Designing a minibinder against a TPR-like protein from Gloeophyllaceae

An arginine stood out in the binding site of this TPR-like protein from Gloeophyllaceae, a positive charge set on a helix among leucines and aromatic rings. It faced an 84-residue minibinder.

Target sequence: MSKAETGEAERIERERKTGLAAYKNKDFKAAIRHLEKARKVSPDDISILVALGGAYLHIKDYQKSVDACEKVVRLCEGRPEGNTPAAEALATLSHAYFKLGDAPRALKCYRRSLAKYHGDIFSKLDKSKLPSKS

Starting binder: NEEEEEEEDLIFKILLLKLRYLEYLIAMGEITEEEGERQQEEFMEELEGSEDPEKAFEEVVEEFSEYLEKNNIDDKAFKDLLEQ

Predicted complex (target, then binder):
């Protein structure tokens, strides 16, 4: 790799790290500024997209929150290791769709989040969680 | 505006709690998926017409809490929703 390409990769990684740290510190506008710069070079980075979805939700840009989180869901499709970020994105989608006035879609997204986060946890409750007669 | 947003956030929380409760009933075989969807839609219509969403919240919390206790279920997500 050329020296210029290595320098840009290091700059973009700093933008990614700075943006994720800003998100964790709830500085959502700073998070968006840095993560959008990093997204231009890494458009399919799931951590960036999840954080952008959350940050846009908090600044009430519900459509941009939806756009970021829908991409997370698509990128995670069919991947068991993607279930955790997909569940997080679906929970954010649920909130964003509700604020956009689409309560039915919001509830559907939440139900999908439950299914991805725990897998079949609810189906396993039929026998092991039912108490004997008390 | 802020009062309207707080009411919307409460309504959303109530709808999520009700949905989660119905999903337990479905998973335990007490109702079908179709019945759960029907009950959620009916509840959403009732909540939209409600004059007292805080009372609706208390009723769902009580009903869901009693169900979880009766069945010895520890649901961290339910507790997290209450703390928001």
């Amino acid at each position: 790799m050329s020296k210029a390409e290595t320098g840009e990769a290091e700059r973009i990684e700093r933008e990614r790290k700075t943006g994720l740290a800003a998100y964790k510190n709830k500085d959502f506008k700073a998070a968006i500024r840095h993560l959008e710069k990093a997204r231009k070079v890494s458009p399919d980075d799931i951590s960036i997209l999840v954080a952008l979805g959350g940050a846009y939700l908090h600044i009430k840009d519900y459509q941009k929150s939806v756009d970021a989180c829908e991409k997370v869901v698509r990128l995670c499709e069919g991947r068991p290791e993607g279930n955790t970020p997909a569940a997080e994105a679906l929970a954010t989608l649920s909130h964003a769709y509700f604020k956009l006035g689409d309560a039915p879609r919001a509830l559907k997204c939440y139900r999908r989040s439950l299914a991805k986060y725990h897998g079949d946890i609810f189906s396993k409750l039929d026998k092991s969680k039912l108490p004997s007669k008390s | 505006n802020e009062e309207e947003e707080e009411e919307e956030d409460l309504i959303f929380k109530i709808l999520l709690l009700k949905l989660r409760y119905l999903e337990y009933l479905i998973a335990m075989g007490e109702i079908t998926e179709e019945e759960g969807e029907r009950q959620q839609e009916e509840f959403m219509e009732e909540l939209e017409g409600s004059e007292d969403p805080e009372k609706a919240f208390e009723e769902v919390v009580e009903e869901f809490s009693e169900y979880l206790e009766k069945n010895n279920i520890d649901d961290k997500a339910f507790k997290d929703l209450l703390e928001q």

All structures and binding outcomes here were computed, and none was tested by experiment.

That arginine, the target's Arg111, formed salt bridges with the binder's Glu23, Glu33 and Glu37. The binder's first helix made most of the contacts, running from the target's Lys60 and Lys99 to its Phe122 and Leu125. Each round altered the running best, which at first was the starting binder.

The first round changed the binder's Glu23 to Asn. This first-helix glutamate had rested against the target's Leu114 as well as pairing with Arg111. Once the change was introduced, the binder became a much weaker one in prediction. Asn23 only grazed the target's Arg111, Leu114 and Ile121, probably because it lacked both the charge and the reach of glutamate.

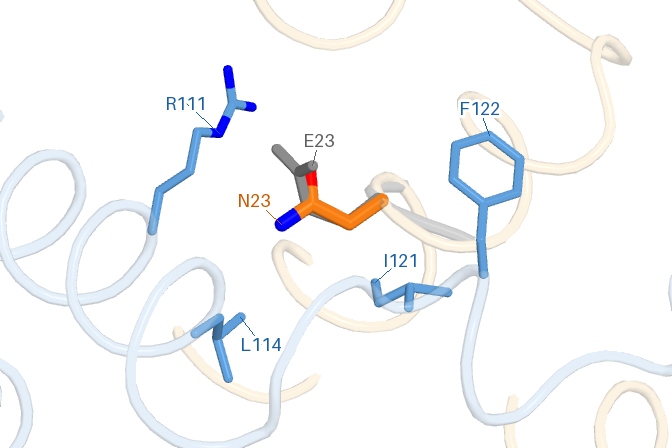
Glu23 to Asn, with the old side chain in gray, the new one in orange, and the target's Arg111, Leu114, Ile121 and Phe122 in blue. Only one of the repeated predictions is pictured each time, with dashes for its possible hydrogen bonds; the text counts only contacts that most of the models share.

Round two combined Leu16 to Phe with Glu23 to Ser, replacing first-helix residues that lay against the target's Tyr110 and Arg111, respectively. The variant's predicted interaction lost much of its strength against the running best. No reliable bound arrangement emerged. Serine could not have kept the salt bridge, but either change might have been responsible.

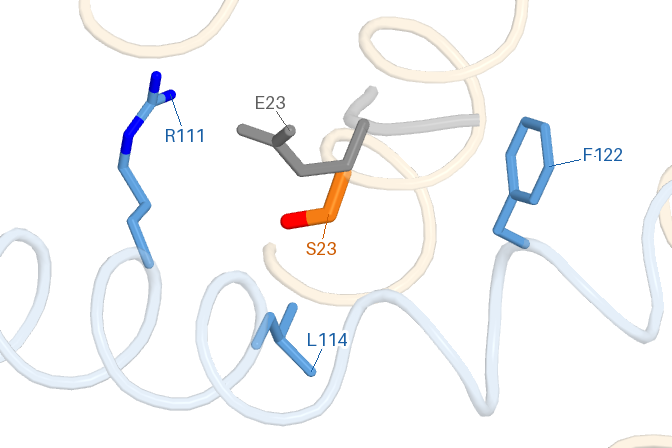
Glu23 to Ser, with the target's Arg111, Leu114 and Phe122.

Round three changed Asp9 to Gly and Leu19 to Phe in the same helix. Asp9 had paired with the target's Lys99, and Leu19 had nestled against its Leu107 and Tyr110. The changes rendered the binder far less potent in modelled binding, and it could not be placed with confidence. Glycine may have loosened the helix, or the ring may have crowded the interface.

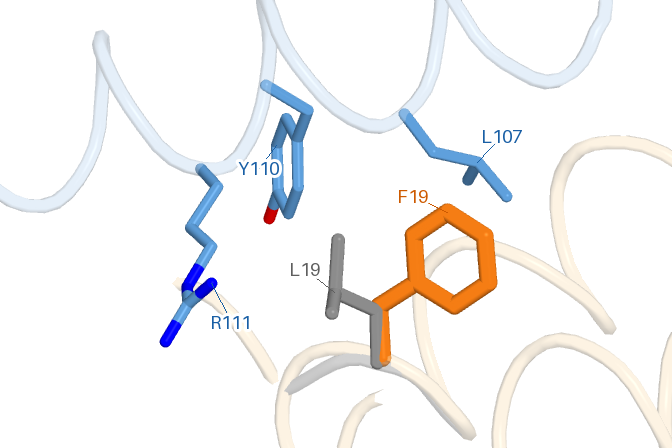
Leu19 to Phe, with the variant laid onto the earlier design's pose beside the target's Leu107, Tyr110 and Arg111.

Round four changed Glu23 to Trp, again replacing a partner of the target's Arg111 and Leu114. With tryptophan in place, the binder was predicted to become weaker. Trp23 hydrogen-bonded to the backbone of the target's Leu114 and packed against Leu114, His118 and Ile121, while the binder's Met28 lost the target's Leu125. The new contacts apparently did not repay the missing salt bridge.

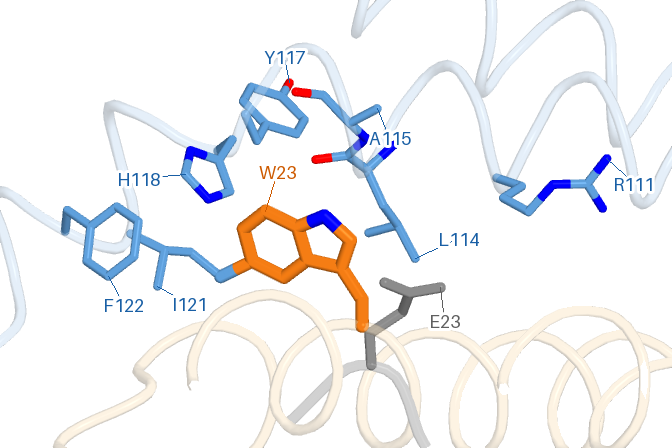
Glu23 to Trp among target residues including Arg111, Leu114, His118 and Ile121.

Round five paired Glu5 to Leu with Met44 to Leu. Glu5, early in the first helix, had formed a salt bridge with the target's Lys60, and Met44, in the second, had brushed its Ala103, Pro104 and Leu107. The computed interaction lost strength against the running best. Leu5 found no lasting partner, and Leu44 only skimmed Leu107. The lost charge pair was a plausible cause, though the changes were not separated.

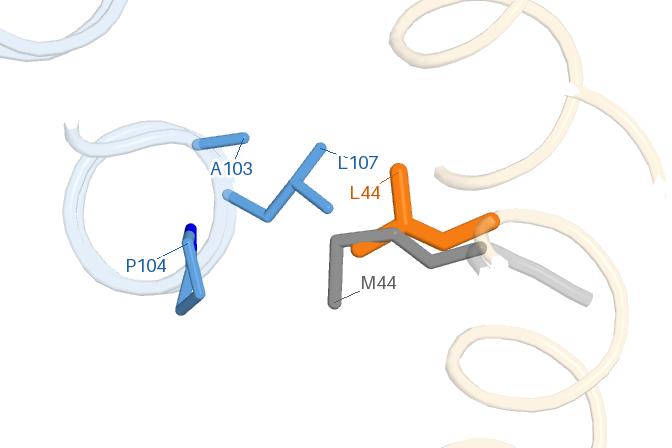
Met44 to Leu, with the target's Ala103, Pro104 and Leu107.

Round six changed Glu8 to Leu and Glu23 to Arg, replacing first-helix partners of the target's Lys99 and Arg111. Together they rendered the binder far less potent in predicted binding, with no dependable placement on the target. Arg23 would presumably have repelled the target's Arg111, but removing the charge at position 8 may also have mattered.

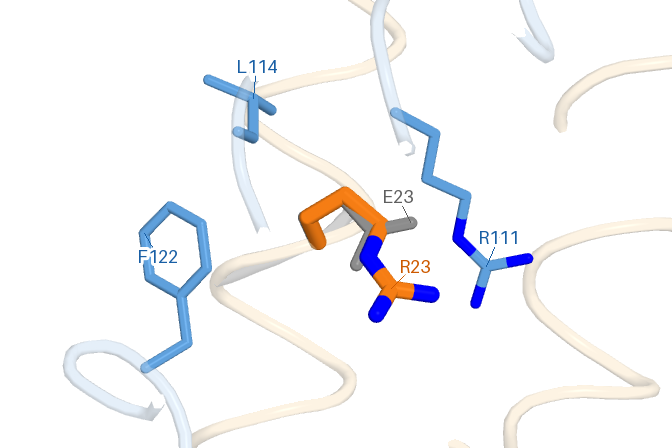
Glu23 to Arg, with the variant laid onto the earlier design's pose beside the target's Arg111, Leu114 and Phe122.

Round seven changed Arg20 to Ile in the first helix, where the arginine had made only glancing contact with the target's Tyr110 and Leu114. Once isoleucine was introduced, the binder became tighter in prediction, and this variant became the running best. Ile20 packed against both residues, and the binder's Glu23 gained contact with the target's Phe122. A compact nonpolar side chain likely suited this hydrophobic patch better than a long, charged one.

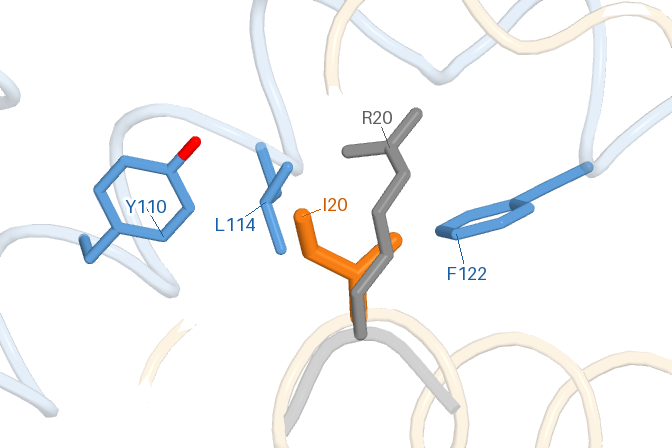
Arg20 to Ile, with the target's Tyr110, Leu114 and Phe122.

Round eight changed Leu19 to Tyr. The leucine now sat against the target's Leu107, Tyr110 and Arg111. The variant's modelled interaction lost a great deal of strength against the running best. No trustworthy complex was obtained, so crowding by the longer, rigid side chain could only be inferred.

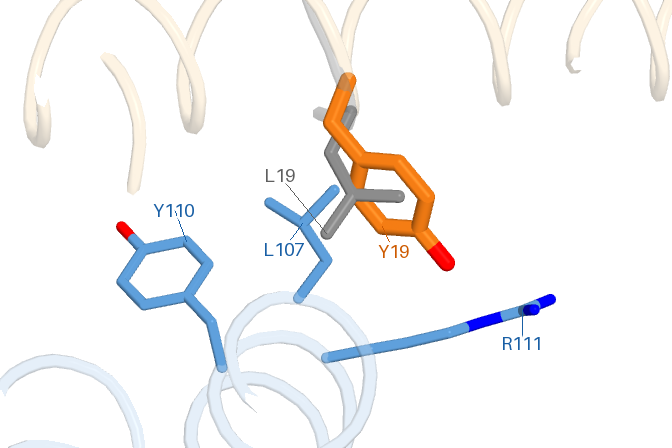
Leu19 to Tyr, with the target's Leu107, Tyr110 and Arg111.

Round nine changed Phe12 to Trp, enlarging a first-helix ring that lay on the target's Ser94, His95 and Phe98. This rendered the binder less potent in computed binding. Trp12 kept those contacts and also reached the target's Ala106 and Leu107, while the binder's Glu30 met the target's Leu130. The contacts did not explain the loss, although the larger ring may have fitted less comfortably.

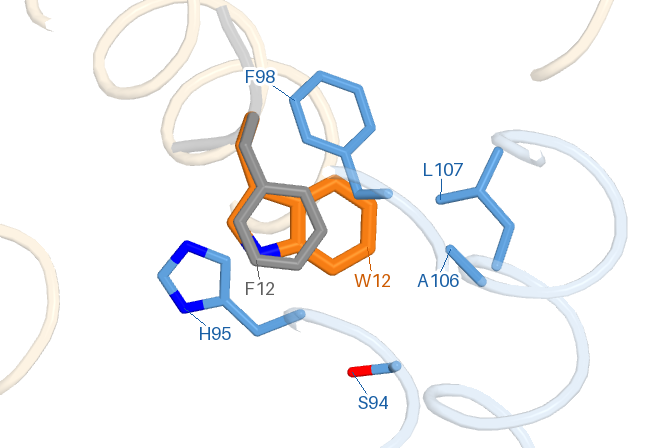
Phe12 to Trp, with the target's Ser94, His95, Phe98, Ala106 and Leu107.

Round ten changed Leu19 to Trp, at the position facing the target's Leu107, Tyr110 and Arg111. With this change, the binder was expected to become much weaker, and its position on the target was unresolved. Every aromatic residue tried here had accompanied a large loss, tyrosine and tryptophan on their own, which suggested a space with room for leucine but not for a ring.

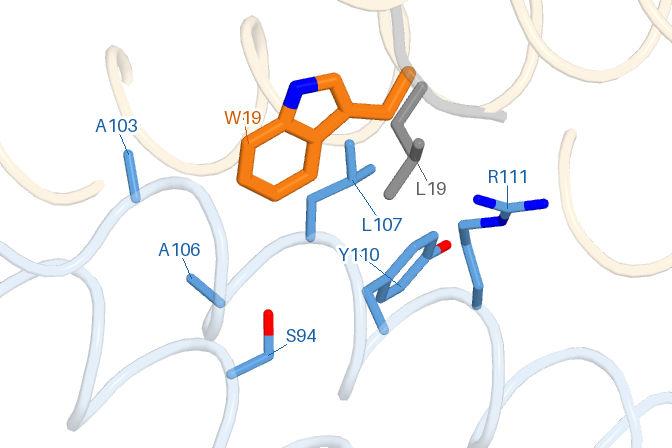
Leu19 to Trp among target residues including Leu107, Tyr110 and Arg111.

Round eleven changed Leu81 to Phe in the binder's fourth helix, where the leucine had scarcely reached the target's Tyr110. The predicted interaction lost strength against the running best. Phe81 still only grazed Tyr110, and the binder's Glu23 lost its contact with the target's Phe122. The extra bulk may have disturbed neighboring residues without burying useful surface.

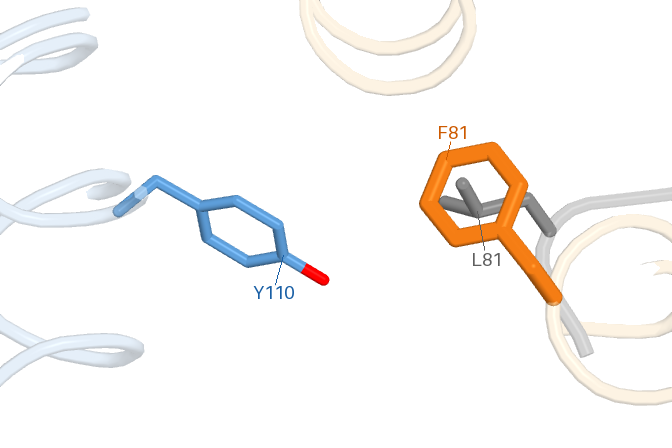
Leu81 to Phe, with the old binder laid onto the new pose beside the target's Tyr110.

Round twelve combined Met44 to Leu with Ala77 to Leu. Met44 had lightly touched the target's Ala103 and Leu107, and Ala77, in the fourth helix, had just reached its Tyr110 and His118. The pair rendered the binder more potent in predicted binding, and both changes were carried forward alongside Ile20. Leu44 settled on the target's Ala103 and Pro104, Leu77 on its His118, and the binder's Leu19 gained the target's Leu114. The new leucines probably filled gaps beside the main helix, though this round could not divide the credit.

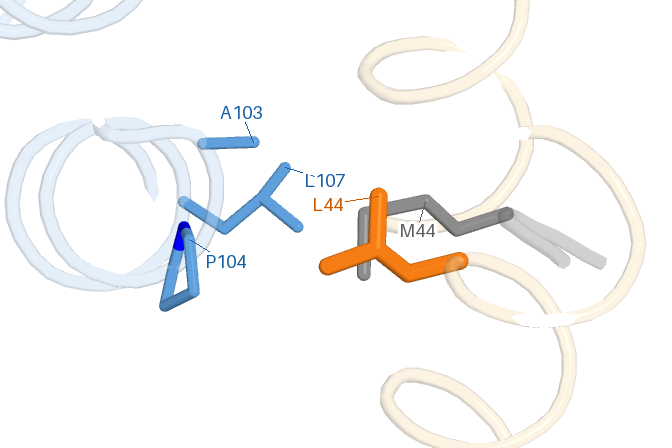
Met44 to Leu beside the target's Ala103, Pro104 and Leu107.

Round thirteen changed Leu77 to Ala, trimming the side chain that lay on the target's His118 while keeping Leu44. Once alanine was restored, the binder became weaker in the model. Ala77 made no persistent contact, and the binder's Leu19 and Ile20 both lost the target's Leu114, although its Tyr24 gained a hydrogen bond to the backbone of the target's Ile121. Leu77 thus appeared to contribute in its own right, perhaps also by steadying the packing nearby.

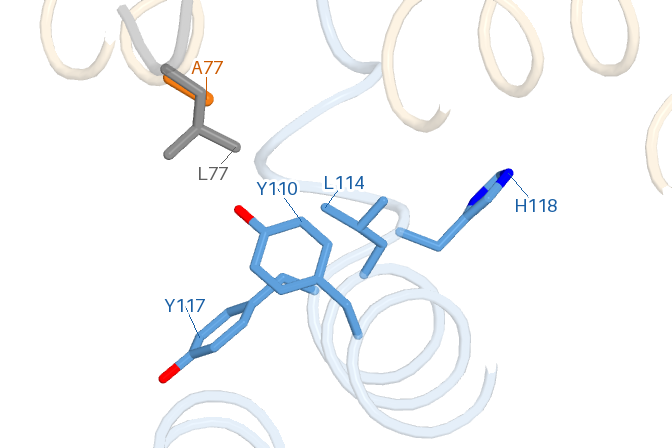
Leu77 to Ala, with the target's Tyr110, Leu114, Tyr117 and His118.

Round fourteen changed Ile20 to Phe, where isoleucine had covered the target's Tyr110 and Leu114. The variant's computed interaction lost strength against the running best. Phe20 kept Leu114 but traded Tyr110 for the target's His118, which also hydrogen-bonded to the binder's Asp75. The binder's Leu19 and Tyr24 lost the target's Leu114 and Leu125, respectively. Position 20 seemed to need a particular shape as well as a nonpolar character.

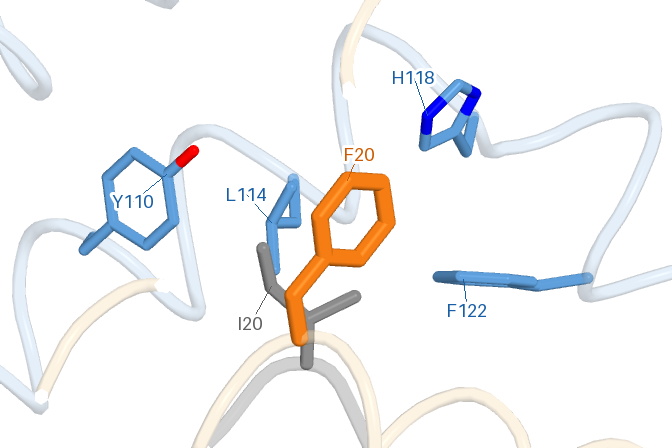
Ile20 to Phe, with the target's Tyr110, Leu114, His118 and Phe122.

Round fifteen paired Glu8 to Ser with Met28 to Leu. Glu8 had formed a salt bridge with the target's Lys99, and Met28, late in the first helix, had leaned on its Leu130. The changes left the binder neither more nor less potent in predicted binding, and were not kept. Ser8 hydrogen-bonded to Lys99, and Leu28 touched the target's Leu125 as well as Leu130. Each replacement plausibly preserved enough of the original role.

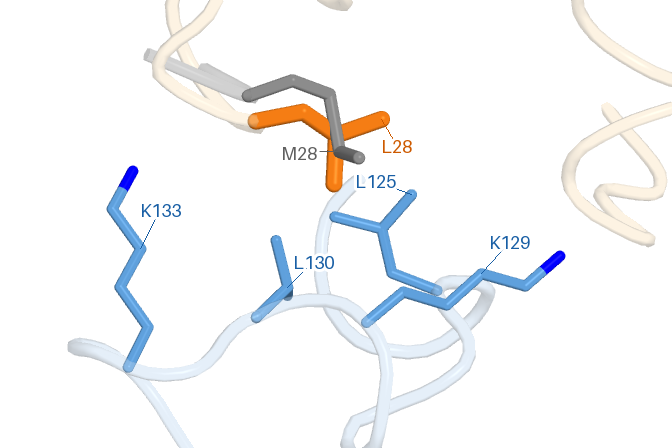
Met28 to Leu, with the target's Leu125, Lys129, Leu130 and Lys133.

Round sixteen combined Leu16 to Gln with Met28 to Leu, at positions resting on the target's Tyr110 and Leu130. With both introduced, the binder became neither tighter nor weaker in prediction, and the running best stood. Gln16 held on to Tyr110, and Leu28 again reached the target's Leu125 and Leu130. Elsewhere, the binder's Leu15 and Leu44 gained the target's Leu107, and its Asp75 hydrogen-bonded to the target's His118, while some packing on the target's Pro104, Arg111 and Leu114 was lost. These shifts may have cancelled out.

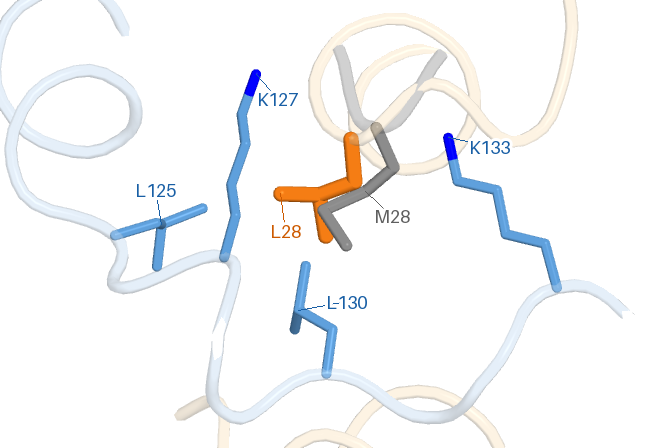
Met28 to Leu, with the target's Leu125, Lys127, Leu130 and Lys133.

Round seventeen changed Glu8 to Phe and Leu16 to Asn, replacing partners of the target's Lys99 and Tyr110. The modelled interaction lost much of its strength against the running best, and no convincing binding mode remained. Phenylalanine could offer the lysine neither a salt bridge nor an ordinary hydrogen bond, and asparagine is shorter and less suited to helices than glutamine. Either might have explained the result.

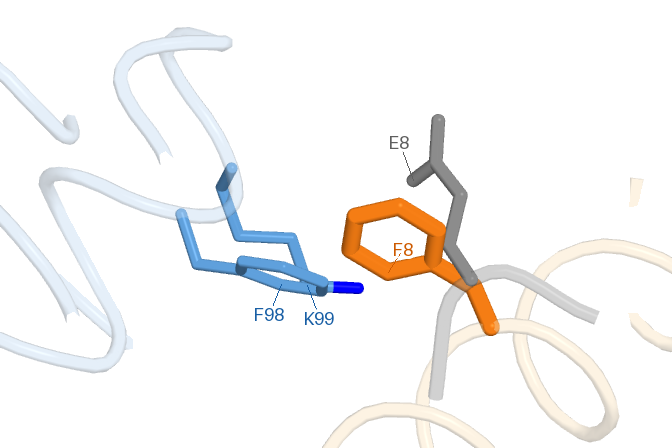
Glu8 to Phe, with the target's Phe98 and Lys99.

Round eighteen changed Leu16 to Gln alone, at the contact with the target's Tyr110. This rendered the binder neither more nor less potent in computed binding, and leucine stayed. Gln16 still lay against the ring, and the binder's Asp75 gained a hydrogen bond to the target's His118. The methylene groups of glutamine probably supplied enough of the packing that leucine had provided.

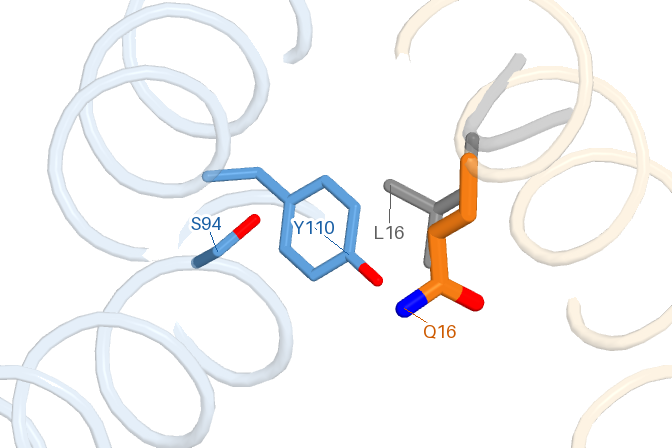
Leu16 to Gln, with the target's Ser94 and Tyr110.

Round nineteen changed Met28 to Leu alone, where methionine had rested on the target's Leu130. Once it was introduced, the binder was predicted to be neither tighter nor weaker, and methionine was retained. Leu28 kept Leu130 and added the target's Leu125, suggesting that either nonpolar side chain served at this edge of the site.

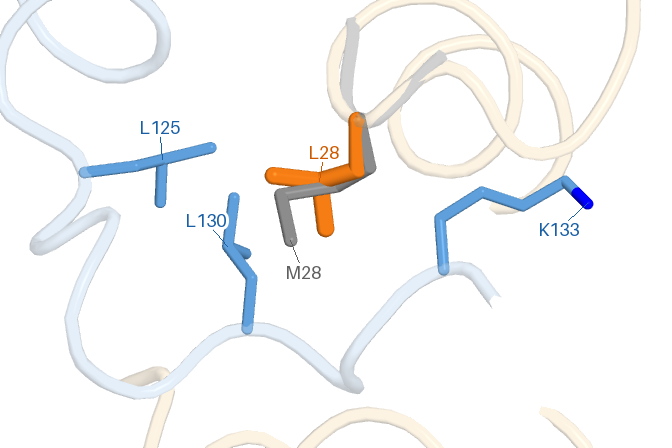
Met28 to Leu, with the target's Leu125, Leu130 and Lys133.

The best design overall came from round twelve and carried Arg20 to Ile, Met44 to Leu and Ala77 to Leu. It was predicted to bind far better than the starting binder, with a confidently modelled interface.

Final binder: NEEEEEEEDLIFKILLLKLIYLEYLIAMGEITEEEGERQQEEFLEELEGSEDPEKAFEEVVEEFSEYLEKNNIDDKLFKDLLEQ

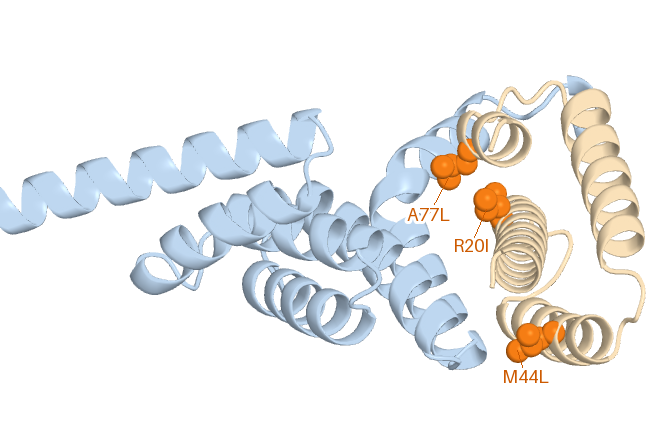
The whole final complex, with the target in pale blue, the binder in pale orange, and side chains that differ from the start as orange spheres.

The predictions favored a binder whose long first helix laid nonpolar side chains along the target, with acidic groups placed to meet its positive charges. The binder's Glu23, Glu33 and Glu37 engaged the target's Arg111, while its Glu5, Glu8 and Asp9 met the target's Lys60 and Lys99. In the center, they favored phenylalanine at binder position 12 against the target's His95 and Phe98, and leucine at 19 and isoleucine at 20 against its Tyr110 and Leu114. Leucine at 77 was preferred to alanine over the target's His118, whereas the separate value of leucine at 44 remained uncertain. The binder's Tyr24 and Ala27 covered the target's Phe122 but were never varied.

There was some latitude, since binder position 16 accepted glutamine, 28 accepted leucine, and 8 accepted serine alongside that leucine. The predictions disfavored giving up the glutamate at 23, enlarging Phe12 to tryptophan, and placing aromatic rings at 20, 81 or, above all, 19. Matching size and charge appeared to matter more than simply reaching more of the target.